The target was a STAS domain-containing protein from Paraburkholderia.

Target sequence: MAHRDVLSTTLEHRGDALVVTLAGRLDSSVAEKFHQMLRDAIVPTVRRLVIDFNGLDYINSAGLRIVLMVGKQIHGAEGRVIFVGLHGIVEEVFGTCGFLIIFDTAPSLEAALGAP

Starting antibody Fv, with VH and VL each numbered sequentially: VH: DVQLQESGPSLVKPSQTLSLTCSVTGDSITSRFRSWIRKFPGNRLEYMGYVLYSGFTLYNPSLKSRISITRDTSKNQYYLDLNSVTTEDTATYYCANGNQEYWGQGTLVTVSA VL: DIVLTQSPATLSVTPGNSVSLSCRASQSIEGILHWYQQKSHESPRLLIKATFFRNSGIPSRFSGSGSGTDFTLSINSVETEDFGMYFCQQINQGRFTFGGGTKLEIK

Every structure and every change in binding described here was computed rather than measured.

The VH N99K variant's predicted affinity sank below that of the starting design, which remained the current lead. VH N99, in CDR-H3, had hydrogen-bonded to target D104. Lysine could in principle pair with that aspartate, but the variant could not be placed reliably on the target, leaving no contacts to interpret.

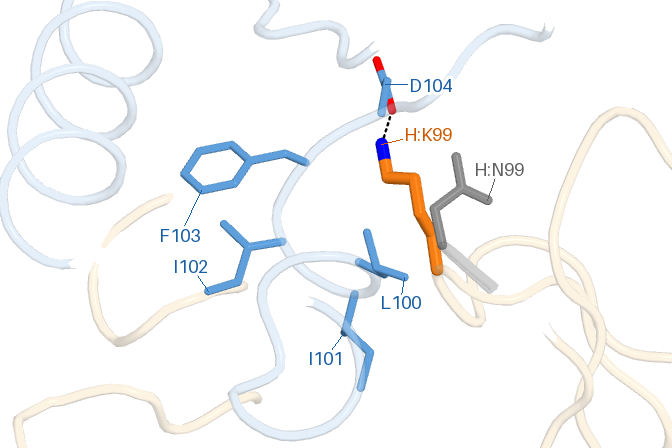
VH N99K near target L100 to D104, with the old side chain gray, the new one orange and target residues blue. These views use one predicted model apiece and draw its polar contacts as dashes; the text follows the consensus of the predictions, so the two can differ.

Setting VH F33M+Y53A with VL F52D against the current lead gave the variant a large predicted advantage, and all three substitutions were carried forward. In CDR-H1, flexible VH M33 packed against target L100, as phenylalanine had. In CDR-H2, VH A53 kept the backbone hydrogen bond to target E91, which needed no tyrosine ring. In CDR-L2, VL D52 brought a negative charge just within reach of target K72, where phenylalanine had made no stable contact. VH N99 also gained a backbone hydrogen bond to target L100. No single substitution could be credited.

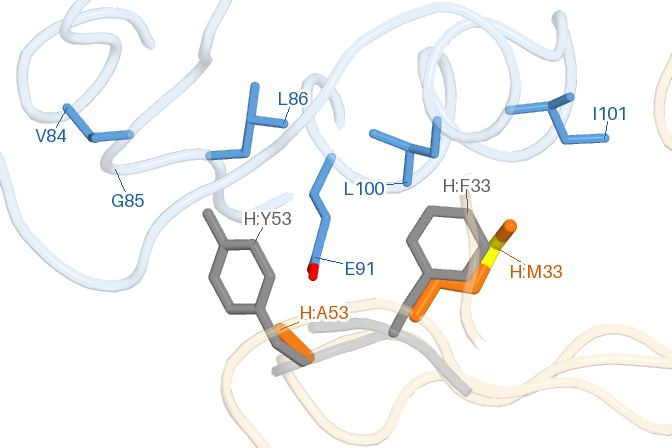
VH Y53A and F33M with target residues including E91, L100 and I101.

For VH Y50L with VL R54N, the prediction in a word was neutral, and neither was kept. VH Y50, in CDR-H2, had rested against target G95 and hydrogen-bonded to the backbone of target T96. The shorter leucine did neither, although VH L58 now packed against T96, perhaps compensating. VL position 54 had no lasting contact as either residue.

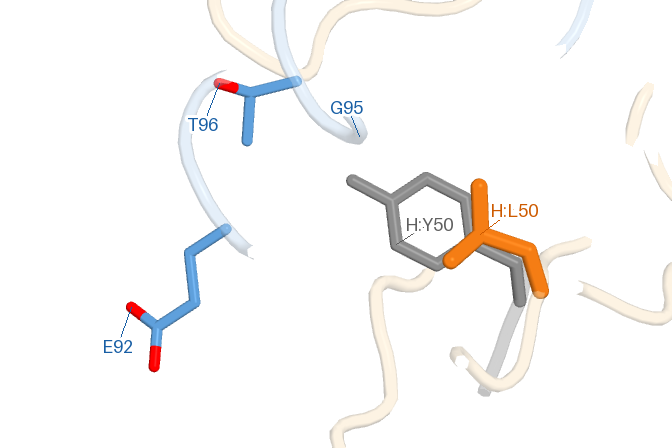
VH Y50L beside target E92, G95 and T96.

The variant carrying VH L52I with VL N92L behaved in the model as a severely compromised binder and was dropped. In CDR-H2, isoleucine packed against target E91 and E92 just as leucine had. In CDR-L3, VL L92 lost only the asparagine's glancing contact with target T96. These small changes did not explain so large a fall.

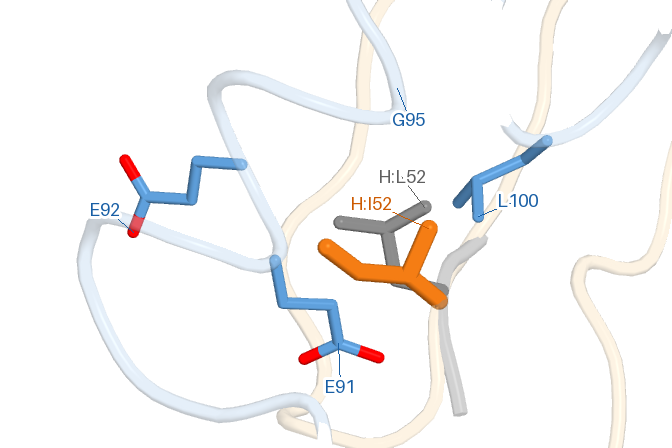
VH L52I among target E91, E92, G95 and L100.

Between the current lead and VL G94D, the better predicted binder was the current lead. VL G94, in CDR-L3, had made a backbone-to-backbone hydrogen bond with target T96, whereas aspartate held no contact. Glycine can adopt backbone angles that other residues resist, and this bond may have depended on that freedom.

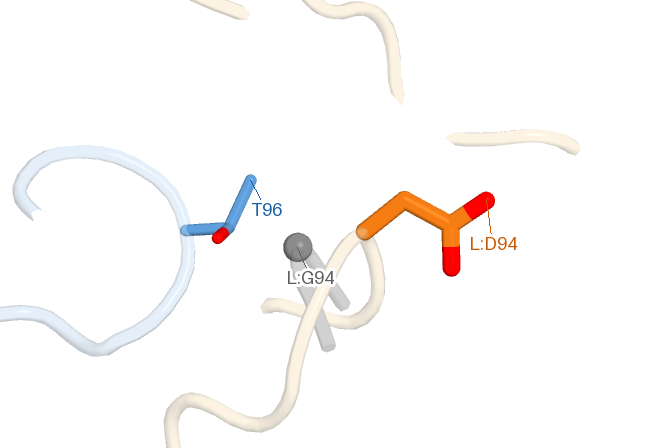
VL G94D beside target T96.

With VH Y50W+L52V+F56L, all in CDR-H2, predicted affinity fell far below that of the current lead, which stayed in place. VH W50 reached target I101 but lost tyrosine's hydrogen bond to target T96. The smaller VH V52 retained target E91 but not E92, which VH L56 still touched. VH N99 also lost its backbone bond to target L100. Reshaping three neighbors together may have spoiled the fit.

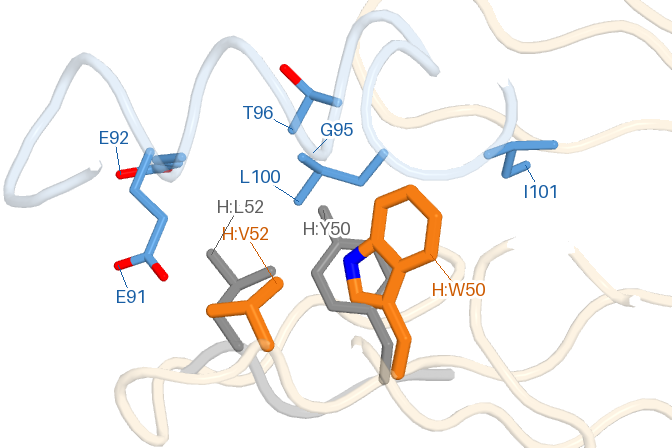
VH Y50W and L52V with target E91, E92, G95, T96, L100 and I101.

Comparing VL F53M with the current lead gave the predicted advantage to the variant, which became the new lead. In CDR-L2, phenylalanine had packed against target K72 and H75. Methionine kept both and added target I102 and F103, probably because its flexible chain could reach hydrophobic surface that a rigid ring could not. Elsewhere, VH R32 formed a salt bridge with target D104, while VH N99 lost its hydrogen bond to that aspartate.

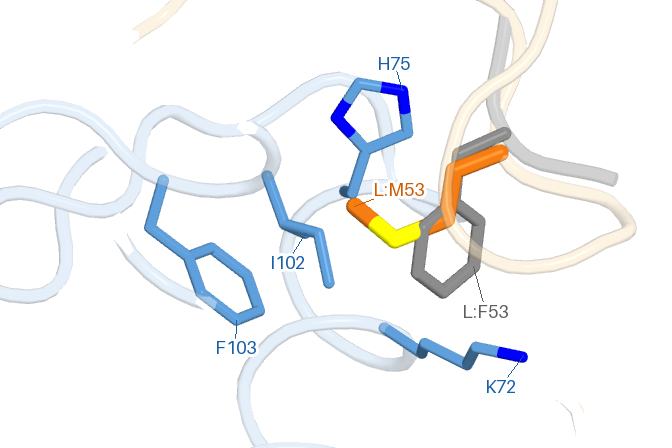
VL F53M with target K72, H75, I102 and F103.

The computed verdict on VH F56T with VL N92S was neutral, so the current lead stood. VH T56 still packed against target E92, and VL S92 grazed target T96 as asparagine had. Small polar residues seemed adequate at both positions.

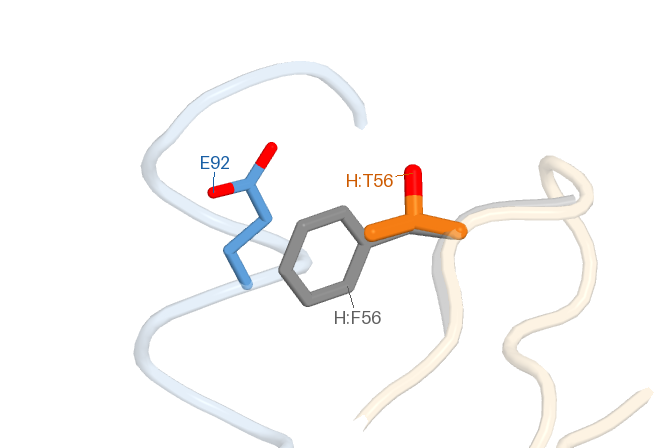
VH F56T beside target E92.

Variant VH S54L+L58I was modelled as a weaker binder and was set aside. In CDR-H2, VH S54 had hydrogen-bonded to target E91 through both backbone and hydroxyl. Leucine kept only the backbone bond, while packing against target H87 and E91. VH I58 added packing on target G95 and T96, but VH R32 lost its bonds to target D104 and T105. The extra nonpolar contact apparently could not repay the lost polar interactions.

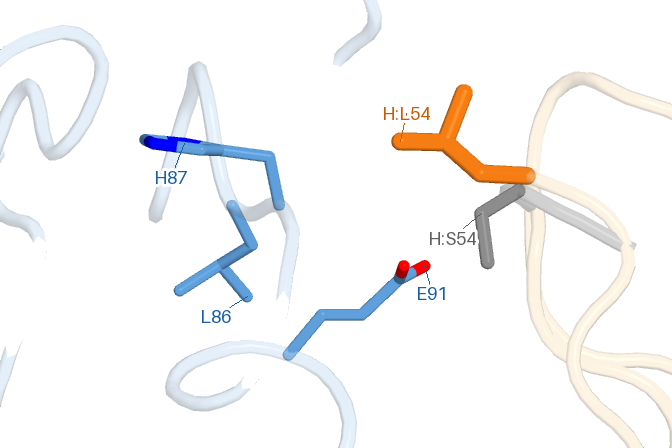
VH S54L with target L86, H87 and E91.

Of VL G94L and the current lead, the latter was expected to bind better and was retained. Leucine lost glycine's backbone hydrogen bond to target T96, and neighboring VL Q93 lost its own as well. A charged and a hydrophobic replacement had now each broken the glycine's bond, suggesting that the difficulty lay in having a side chain here.

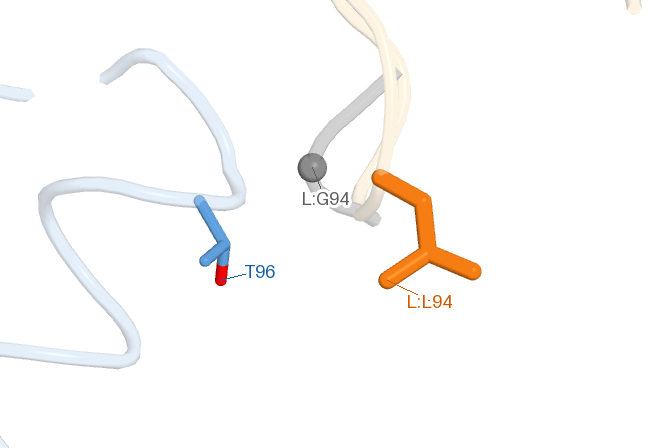
VL G94L beside target T96.

For VH G98Q with VL I91T, predicted affinity rose above that of the current lead, and both substitutions were adopted. In CDR-H3, glycine had only skimmed target L100 and I101, whereas glutamine packed against L100 and hydrogen-bonded to target T105. In CDR-L3, isoleucine had loosely touched target G95 to G98 and I101. The smaller threonine packed against I101 and made a backbone-to-backbone hydrogen bond with target G98. Both sites traded loose contacts for defined ones, plausibly outweighing hydrogen bonds lost by VH Y50 and N99, but their contributions could not be separated.

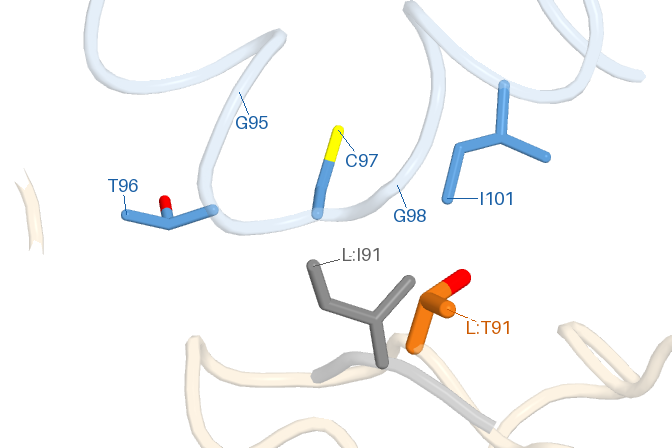
VL I91T with target G95, T96, C97, G98 and I101.

VH S31E against the current lead came out as a predicted tie and was not kept. In CDR-H1, serine had brushed target T105, and glutamate instead rested on target P107. Proline offers no charge to pair with, which may be why this contact added nothing.

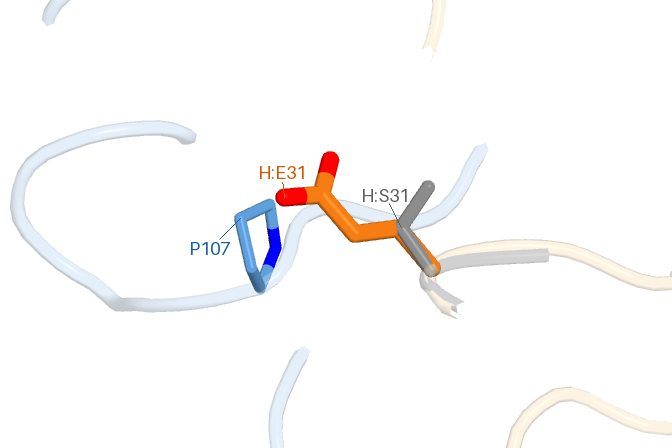
VH S31E beside target P107.

Summed up in a word, the prediction for VH S31T+L58S was neutral, leaving the current lead unchanged. VH T31 also reached target P107, while VH S58 gave up leucine's faint contact with target T96. Both positions appeared peripheral.

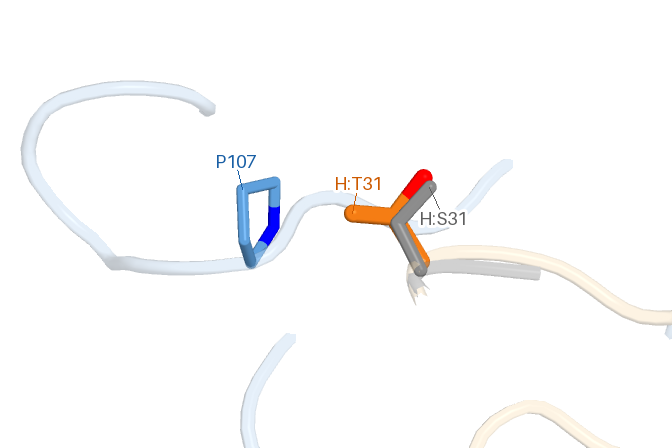
VH S31T beside target P107.

The variant with VH F56L and VL T91K+G94K behaved as a poorer binder in the prediction and was discarded. VH L56 lost contact with target E92. VL K91 gave up threonine's backbone bond to target G98 and its packing on I101, and VL K94 no longer bonded to target T96. The long, charged lysines probably suited this uncharged stretch poorly, and the result fitted the earlier glycine replacements.

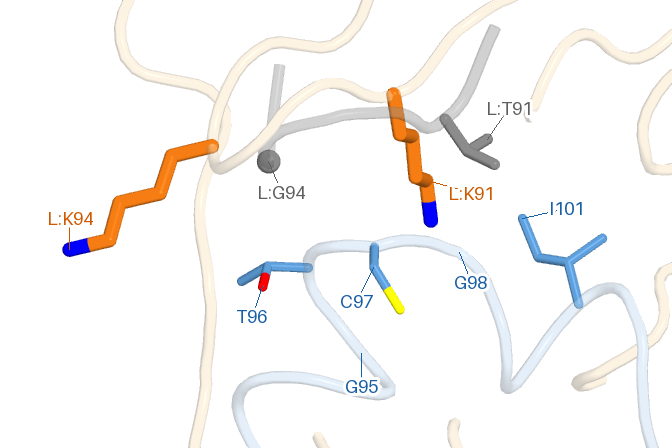
VL T91K and G94K with target G95, T96, C97, G98 and I101.

Between VH S31H+M33I and the current lead, the model favored neither, so the lead was retained. VH H31 packed against target P107 and made a backbone hydrogen bond to target T105, while VH R32 lost its bond to T105. VH I33 covered target L100 as methionine had, suggesting that more than one hydrophobic shape could serve there.

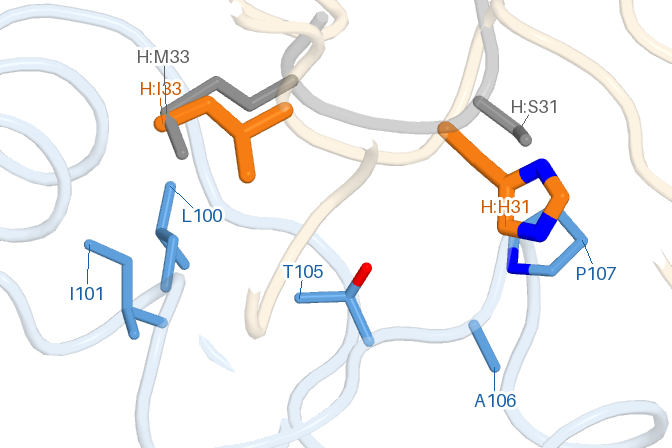
VH S31H and M33I with target L100, I101, T105, A106 and P107.

With VH N99K+E101N and VL Q93S, predicted affinity stayed level with the current lead, and none was carried forward. VH K99 extended asparagine's packing on target I101 to I102 and F103 and formed a salt bridge with target D104. However, VH R32 lost its own bridge to D104, so one charge pair seemingly replaced another. VH position 101 had no stable contact before or after, and VL S93 lost glutamine's backbone bond to target T96. Lysine at VH 99, unfavorable in the starting design, was tolerated in this context.

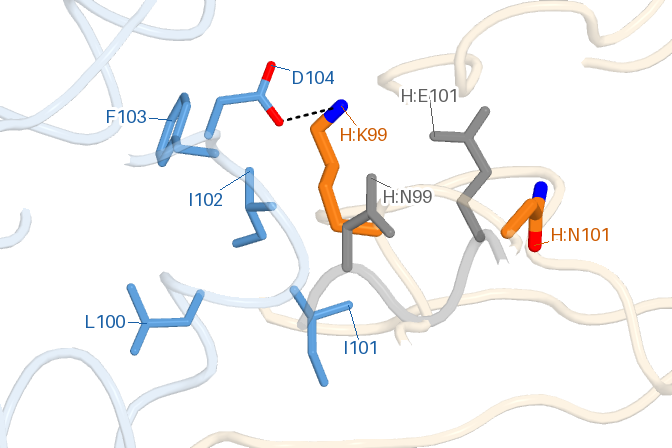
VH N99K and E101N with target L100 to D104.

Weighing VL A50L+N92P against the current lead gave the lead a large predicted advantage, and the variant was dropped. In CDR-L2, alanine had packed against target I102 and made a backbone hydrogen bond to target K72. Leucine touched target L68, K72 and I102 but lost that bond, and VL I32 and M53 lost their packing on I102. VL P92 lost asparagine's light contacts, while adjacent VL T91 lost its bond to target G98. Crowding by leucine, backbone restriction by proline, or both could have been responsible.

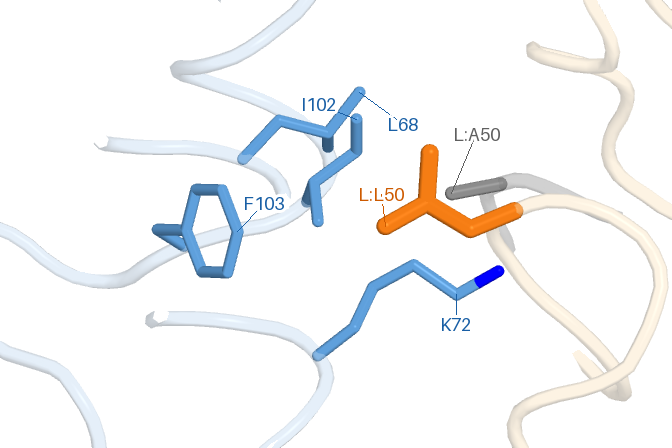
VL A50L with target L68, K72, I102 and F103.

The best design overall carried VH F33M+Y53A+G98Q and VL F52D+F53M+I91T. It was predicted to bind far better than the starting design, with a confidently modelled interface.

Final sequence: VH: DVQLQESGPSLVKPSQTLSLTCSVTGDSITSRMRSWIRKFPGNRLEYMGYVLASGFTLYNPSLKSRISITRDTSKNQYYLDLNSVTTEDTATYYCANQNQEYWGQGTLVTVSA VL: DIVLTQSPATLSVTPGNSVSLSCRASQSIEGILHWYQQKSHESPRLLIKATDMRNSGIPSRFSGSGSGTDFTLSINSVETEDFGMYFCQQTNQGRFTFGGGTKLEIK

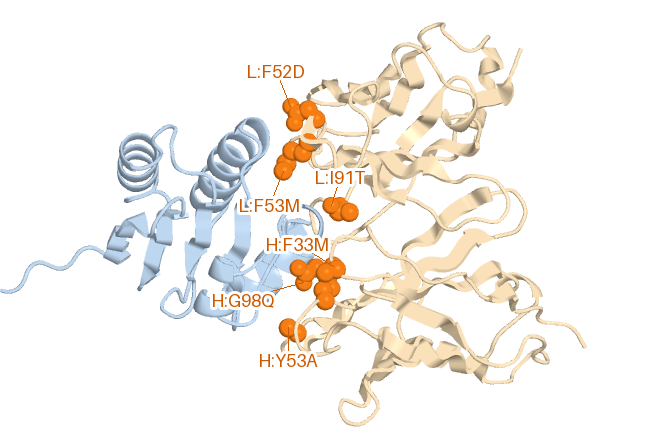
The final complex, with the target pale blue, the binder pale orange and side chains that differ from the start shown as orange spheres.

The predictions favored covering the target's hydrophobic L100, I101 and I102 with closely fitting side chains. VH M33 and Q98 lay against L100, VL H34, T91 and F96 against I101, and VL I32, K49, A50 and M53 against I102. Flexible methionine at VL 53 was the only substitution shown to help on its own.

Around that patch, the predictions favored polar partners. Target D104 paired with VH R32, target K72 with VL D52, target T105 with VH Q98, and target E91 with the VH A53 backbone and the VH S54 hydroxyl. Backbone bonds from VL T91, Q93 and G94 held target G98 and T96. VH positions 31, 56 and 58 appeared more forgiving.

The clearest thing to avoid was replacing VL G94. Bulk at VL 50, lysine at VL 91, leucine or proline at VL 92, beta-branched residues at VH 52 and loss of the VH 54 hydroxyl were also suspect, although each was tested only alongside other substitutions. Overall, the predictions favored added contact that left the surrounding hydrogen-bond network largely intact.